Engineer: The target is a bacterial DUF86 domain-containing protein: MLRDSATLLDMLKAARLAVEFREGMDKGAFLNDPKTQSAILHQLLVLGEAAKRLSQEFREQHQKILWKKITGMRDKLIHEYDNVDLDEVWKTARSDIPRLIKQLEPLAPSKEENEP

The starting minibinder is: SDPLIRILQRRRRATMAKIDKRKAEYAAKAAAGPAGGVTIEEDDGLLDEIDKLEVEAHKYKQMIQRLERAKAAQ

Predicted structure:
Amino acid sequence: MLRDSATLLDMLKAARLAVEFREGMDKGAFLNDPKTQSAILHQLLVLGEAAKRLSQEFREQHQKILWKKITGMRDKLIHEYDNVDLDEVWKTARSDIPRLIKQLEPLAPSKEENEP
Amino acid sequence: SDPLIRILQRRRRATMAKIDKRKAEYAAKAAAGPAGGVTIEEDDGLLDEIDKLEVEAHKYKQMIQRLERAKAAQ
């Protein structure tokens, strides 16, 4: 649980950065902006790697979240970084990541809570 | 100014107007959606159309910029 809680915070941080980097940008601009492409890709890799660190028990308890899609995304991006499907990356950041943030936020611990 | 640039500018403005309309339609749908159970396919379809139009508008922008740079280089 404590390890899963820290991992959820790592996931939320990466997911929020991906949304932030996309904010205010249209798809046409994204396809022509290698700097933003790289920044979003990095956050998606961090997100997918963090999701692989979650316990299987935690993932089984929250099956509304499409864990296989998240971890599979990381595996695809690592396979061939230079041959990434930018249309898929855009759609992920546009649609899937904001949904994931809404699903993860109720599960994550508050950083300002003093529980020890 | 250059007749071709004016045609491309008109096409870009028309495409931008379509984008604005579809974005307004999406925003209205999203305001109703959480309680209404909107399907992923309906949301993705409208967003996919917006994406396609955004790519088209960007192509017109690039064509205009290329023509303007070519004129400035003369």

Analyst: All structures and binding effects here come from computed predictions, not laboratory measurements.

Engineer: Take p.Asp51Asn/p.Glu54Asp. Binder Asp51 lies against target Lys27 and Trp90, hydrogen-bonds to Trp90 and forms a salt bridge with Arg94. Binder Glu54 rests against the target's like-charged Asp26 and hydrogen-bonds to its Lys27 backbone. Is this mutant expected to bind worse?

Analyst: Yes, far worse, and it cannot be placed reliably on the target. Asparagine removes the charge facing target Arg94, and the shorter aspartate may not reach the backbone. Either could be responsible. The starting design remains the baseline.

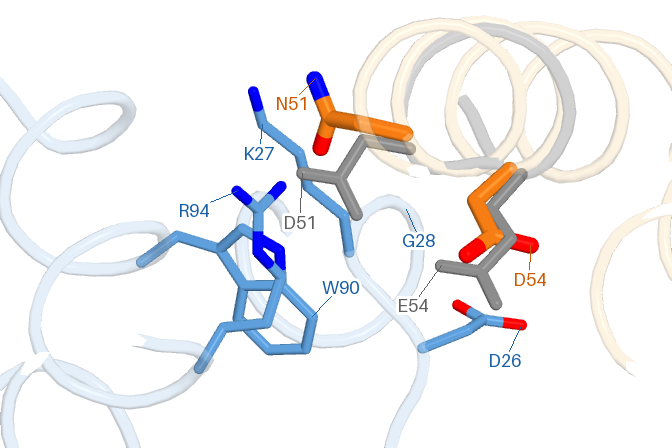
Binder p.Asp51Asn/p.Glu54Asp overlaid on the baseline pose, with old side chains gray, new ones orange, and target Asp26, Lys27, Gly28, Trp90 and Arg94 blue. Dashes in these pictures mark polar contacts in a single prediction; the discussion ignores those that don't recur across predictions.

Engineer: Binder Val55 leans on target Lys27. What verdict would you give p.Val55Ala?

Analyst: Unfavourable; predicted binding drops sharply, and no dependable arrangement emerges. Alanine is probably too small to cover the hydrocarbon part of that lysine.

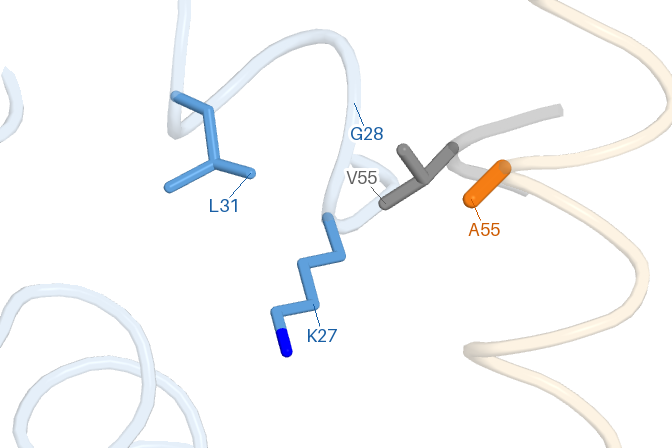
Binder p.Val55Ala beside target Lys27, Gly28 and Leu31.

Engineer: Binder His58 sits against target Gly28 and Ala29. How's binding affected by p.His58Leu?

Analyst: It isn't, really, in the prediction, so the baseline stays. Leucine keeps the contact with target Gly28 but not Ala29, and the hydrogen bonds from binder Glu54 to target Lys27 and binder Gln62 to target Asn32 disappear. The contacts don't explain why that costs so little.

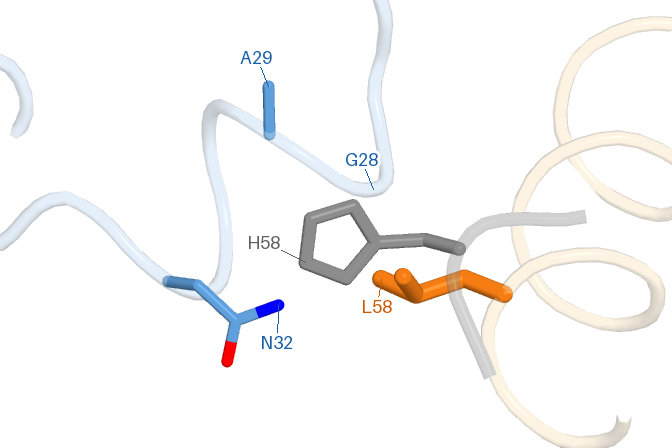
Binder p.His58Leu beside target Gly28, Ala29 and Asn32.

Engineer: Binder Ile40 has no stable contact, Asp44 pairs with target Arg94, and Glu54 bonds to the target's Lys27 backbone. Is p.Ile40Gln/p.Asp44Tyr/p.Glu54Asn predicted to bind worse?

Analyst: Yes, much worse, with no trustworthy placement. Tyrosine cannot form the salt bridge, and asparagine has less reach than glutamate, but the effects can't be separated.

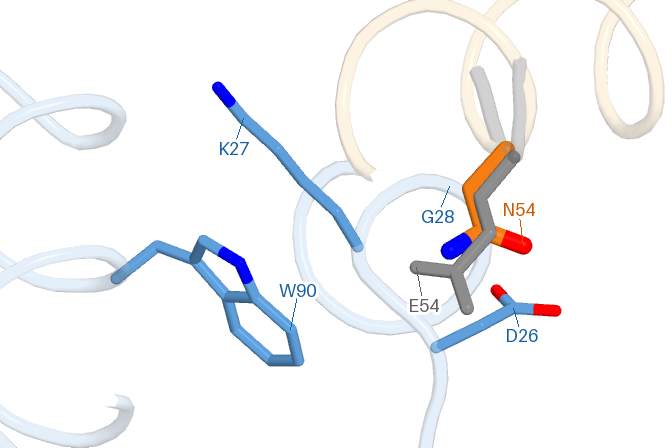
Binder p.Glu54Asn overlaid on the baseline pose, near target Asp26, Lys27 and Trp90.

Engineer: With binder Ile40 making no steady contact and His58 against target Gly28 and Ala29, what's your verdict on p.Ile40Trp/p.His58Tyr?

Analyst: Favourable; modelled binding goes up, and this becomes the baseline. Binder Trp40 grazes target Arg99, while Tyr58 covers target Gly28, Ala29 and now Asn32. The larger ring plausibly lies well over the small glycine and alanine, though neither mutation is tested alone.

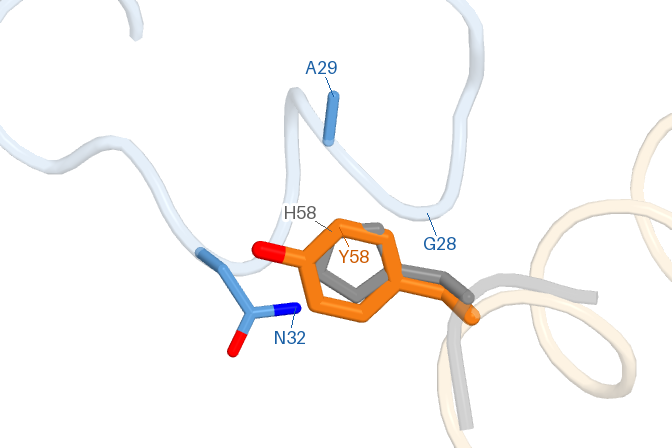
Binder p.His58Tyr beside target Gly28, Ala29 and Asn32.

Engineer: How's binding affected by p.Trp40Asp, replacing that glancing contact with target Arg99?

Analyst: Positively, the prediction says, so Asp40 is carried forward. It settles against target Arg99 with a salt bridge and a backbone hydrogen bond, although binder Asp51 loses its packing against target Arg94. A complementary charge seems to suit Arg99 better than bulk.

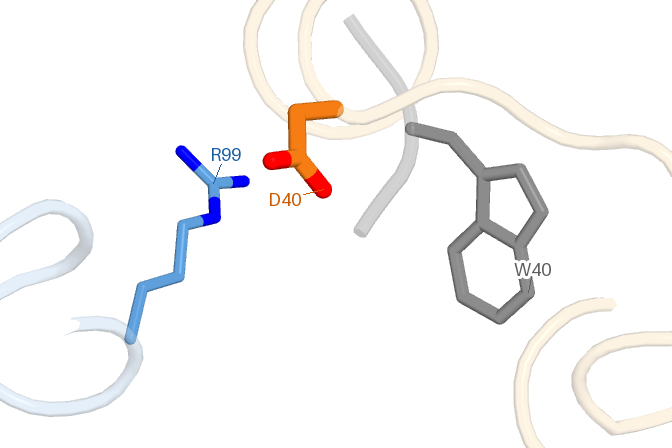
Binder p.Trp40Asp beside target Arg99.

Engineer: Binder Leu8 and Gln65 have no lasting target contact, and Asp43 only brushes target Arg99. Is p.Leu8Asn/p.Asp43Leu/p.Gln65Glu going to bind worse?

Analyst: No, it is predicted to bind far better, and all three enter the baseline. The contacts don't explain it. Binder Asn8 and Glu65 make no steady contact, Leu43 just skims target Arg99, and salt bridges from binder Asp44 to target Arg94 and binder Asp48 to target Lys91 are lost. Leucine favours helices more than aspartate does and might steady the binder's second helix, but no single mutation can take the credit.

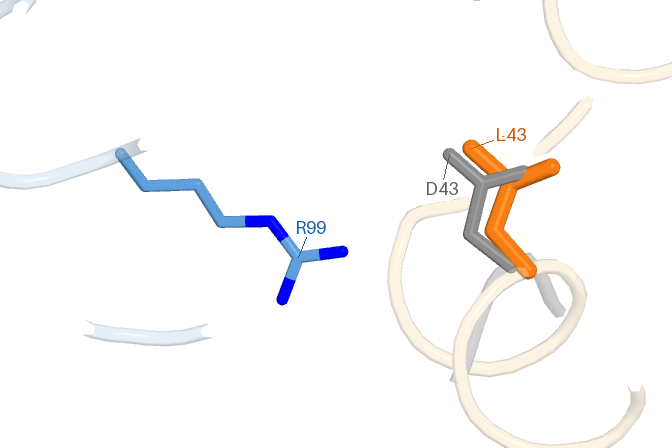
Binder p.Asp43Leu beside target Arg99.

Engineer: Binder Asp40 pairs with target Arg99, which Leu43 skims, and Tyr58 covers target Gly28, Ala29 and Asn32. What verdict would you give p.Asp40Asn/p.Leu43Phe/p.Tyr58Trp?

Analyst: Unfavourable; computed binding falls steeply, and the binder's position becomes uncertain. Losing the charge at 40 is a likely contributor, and the bulkier rings may also fit poorly.

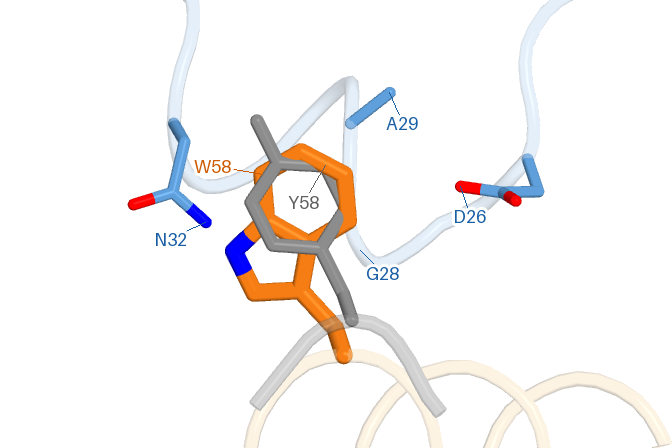
Binder p.Tyr58Trp beside target Asp26, Gly28, Ala29 and Asn32.

Engineer: Binder Asp44 now hydrogen-bonds to target Ser95 and pairs with Arg99. How's binding affected by p.Leu43Glu/p.Asp44Tyr/p.Tyr58Asn, which also replaces the leucine near that arginine and the ring over target Gly28, Ala29 and Asn32?

Analyst: Very negatively, as modelled, with no credible complex to inspect. Glutamate at 43 apparently can't make up for removing both the neighbouring acid and the ring at 58.

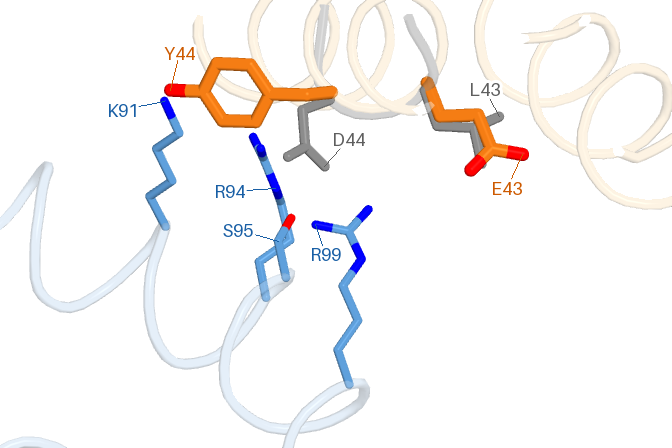
Binder p.Leu43Glu/p.Asp44Tyr overlaid on the baseline pose, near target Lys91, Arg94, Ser95 and Arg99.

Engineer: Binder Asp48 forms a salt bridge with target Arg94, and Glu54 bonds to the target's Lys27 backbone beside Asp26. Is p.Asp48Glu/p.Glu54Ala expected to bind worse?

Analyst: Yes, far worse, and its placement is unresolved. Alanine removes the like-charge pairing but also the side chain's hydrogen bond, while the longer acid at 48 may meet the arginine less well.

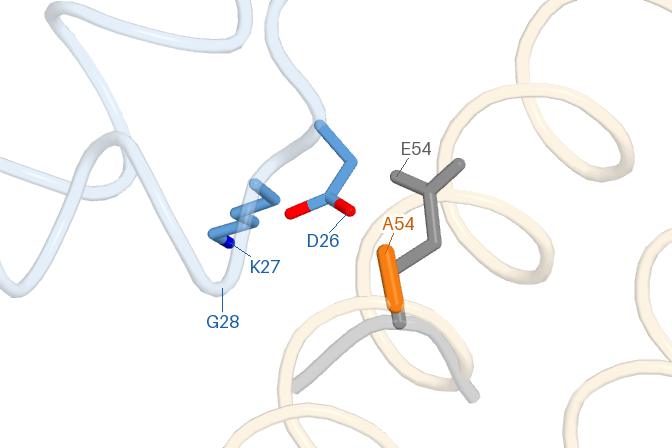
Binder p.Glu54Ala overlaid on the baseline pose, near target Asp26, Lys27 and Gly28.

Engineer: Binder Asp51 engages target Lys27, Trp90 and Arg94. Your verdict on p.Asp51Phe?

Analyst: Unfavourable; predicted binding goes down heavily, without a reliable docking position. Phenylalanine can supply neither the hydrogen bond to the tryptophan nor the salt bridge to the arginine, and it probably crowds a spot suited to a small acid.

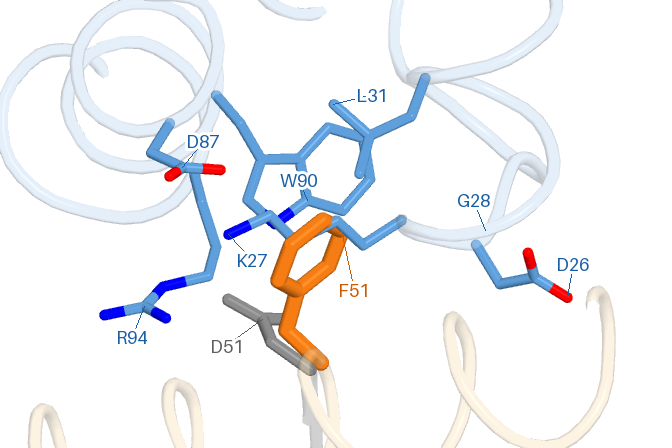
Binder p.Asp51Phe overlaid on the baseline pose, with target residues including Lys27, Trp90 and Arg94.

Engineer: Binder Leu47 lies along target Arg94, and Glu54 meets target Asp26 and Lys27. How's binding affected by p.Leu47Met/p.Glu54Leu?

Analyst: Negatively, by a wide predicted margin, and the bound arrangement is unclear. Leucine's side chain cannot hydrogen-bond at 54, and flexible methionine may lie less snugly at 47.

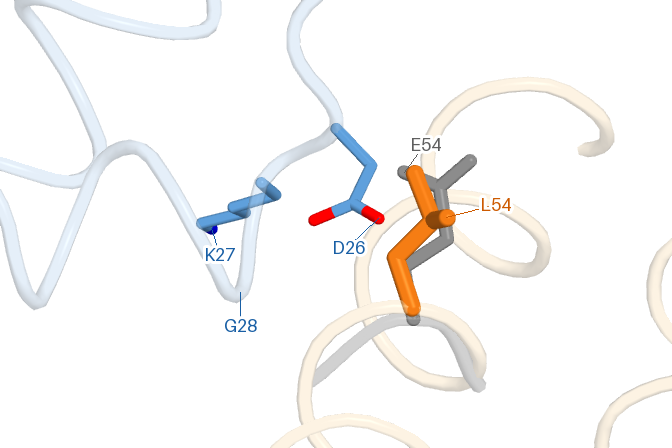
Binder p.Glu54Leu overlaid on the baseline pose, near target Asp26, Lys27 and Gly28.

Engineer: Binder Asp40 touches target Arg99 and pairs with its charge. Is p.Asp40His going to bind worse?

Analyst: Yes, far worse in the prediction. Histidine still rests against the arginine, but the salt bridge is gone, suggesting that contact alone is not enough.

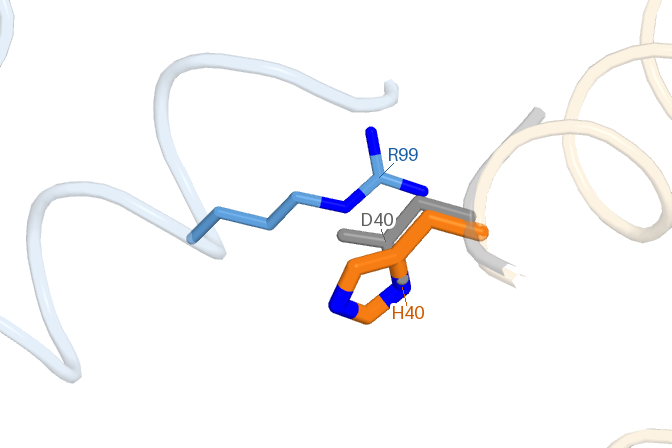
Binder p.Asp40His beside target Arg99.

Engineer: What verdict would you give p.Asp40Ile, which puts the starting residue in place of that same salt-bridging aspartate?

Analyst: Unfavourable; modelled binding goes down, though less than with histidine. Isoleucine hardly reaches target Arg99, and the missing charge again looks responsible. The contacts don't show why histidine fares worse.

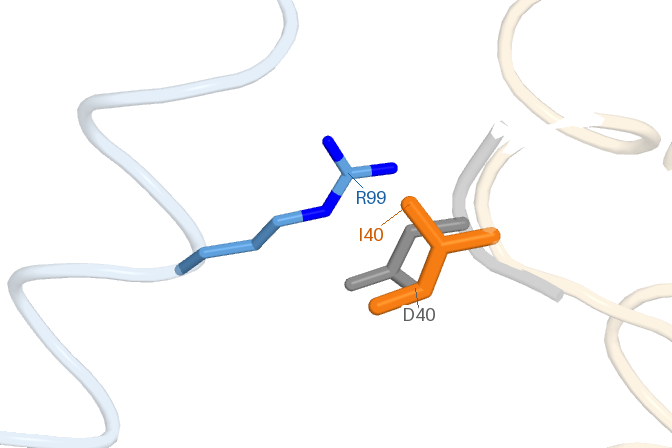
Binder p.Asp40Ile beside target Arg99.

Engineer: Binder Leu47 meets target Arg94, Glu54 meets target Asp26 and Lys27, and Tyr58 covers target Gly28, Ala29 and Asn32. How's binding affected by p.Leu47Asp/p.Glu54Ala/p.Tyr58Leu?

Analyst: Negatively; the computed loss is large, with no convincing placement. Leucine at 58 does about as well as histidine in the starting design, but here it replaces tyrosine. Lost packing at 47 and the missing hydrogen bond at 54 could also contribute.

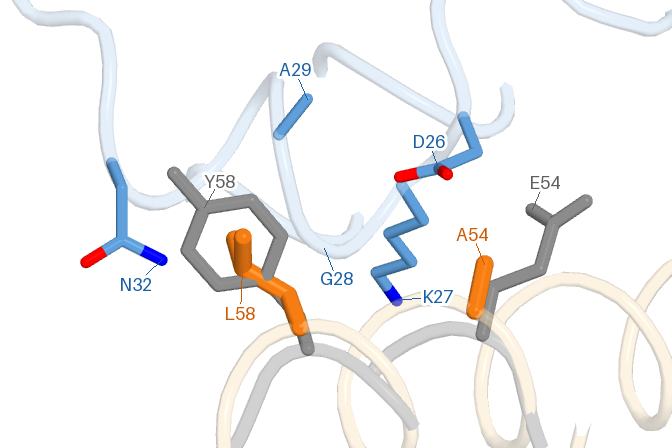
Binder p.Glu54Ala/p.Tyr58Leu overlaid on the baseline pose, near target Asp26, Lys27, Gly28, Ala29 and Asn32.

Engineer: Binder Leu47 and Asp48 both hold target Arg94, while Glu54 bonds to target Lys27 next to the acidic Asp26. Is p.Leu47Phe/p.Asp48Asn/p.Glu54Arg predicted to bind worse?

Analyst: Yes, much worse, and no pose is dependable. Arginine could in principle pair with target Asp26, but any such benefit seems outweighed by disturbing the backbone hydrogen bond or the hold on target Arg94.

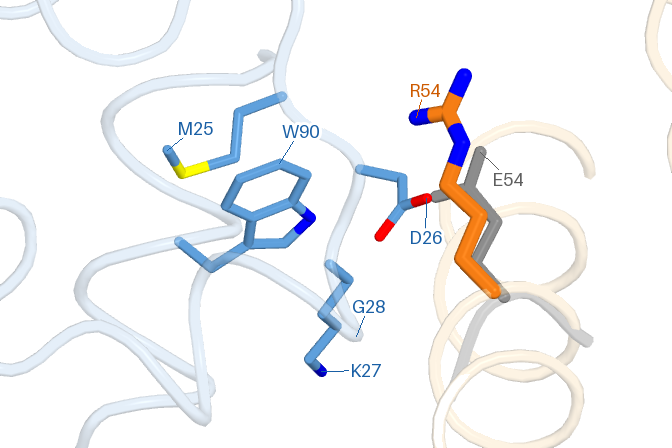
Binder p.Glu54Arg overlaid on the baseline pose, near target Met25, Asp26, Lys27 and Trp90.

Engineer: Binder Arg6, in the first helix, has no steady contact; Leu47 lies on target Arg94 and Val55 on target Lys27. What's the verdict on p.Arg6Gln/p.Leu47Glu/p.Val55Ser?

Analyst: Unfavourable; predicted binding drops greatly despite new contacts. Binder Gln6 stays unengaged, Glu47 adds a salt bridge and backbone hydrogen bond to the packing against target Arg94, and Ser55 hydrogen-bonds to target Lys27, which binder Glu54 now also lies against. Binder Lys23 pairs with target Asp26, and binder Asp48 with target Lys91. However, binder Asp40 and Asp44 both lose their salt bridges to target Arg99. That, perhaps with the loss of valine's nonpolar contact, may outweigh the gains.

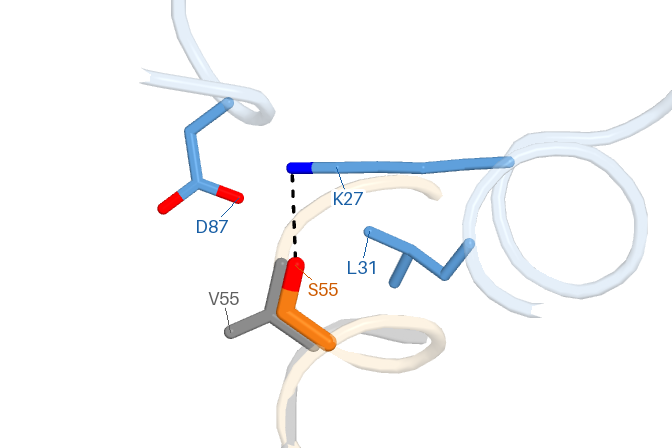
Binder p.Val55Ser near target Lys27, Leu31 and Asp87, with the baseline binder overlaid on the mutant's pose.

Engineer: Which design ranks best overall?

Analyst: The one carrying p.Leu8Asn/p.Ile40Asp/p.Asp43Leu/p.His58Tyr/p.Gln65Glu, predicted to bind far better than the start: SDPLIRINQRRRRATMAKIDKRKAEYAAKAAAGPAGGVTDEELDGLLDEIDKLEVEAYKYKQMIERLERAKAAQ

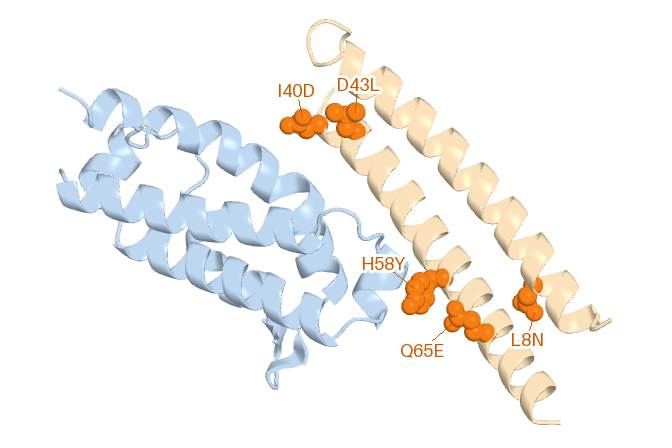
The whole final complex, with the target pale blue, the binder pale orange and side chains differing from the start as orange spheres.

Engineer: What does this target want from a binder?

Analyst: The predictions favour a helix that presents acids to the target's arginines: binder Asp40 and Asp44 for target Arg99, and binder Asp48 and Asp51 for target Arg94, with Asp51 also bonding to target Trp90. They favour nonpolar contact alongside, from binder Leu47 on target Arg94 and binder Val55 on target Lys27. Binder Glu54 reaches the target's Lys27 backbone, Tyr58 covers target Gly28, Ala29 and Asn32, and Gln62 bonds to target Asn32. Binder Asn8, Leu43 and Glu65 are favoured as a set, for unclear reasons.

Single mutations give the firmest predicted warnings: avoid removing the acid at binder position 40, putting a bulky nonpolar ring at 51, or shrinking 55 to alanine. Every mutant that replaces binder Asp44, Leu47, Asp48 or Glu54 also ranks far lower, though always with other changes present. Extra polar contacts elsewhere appear a poor trade for the salt bridges to target Arg99.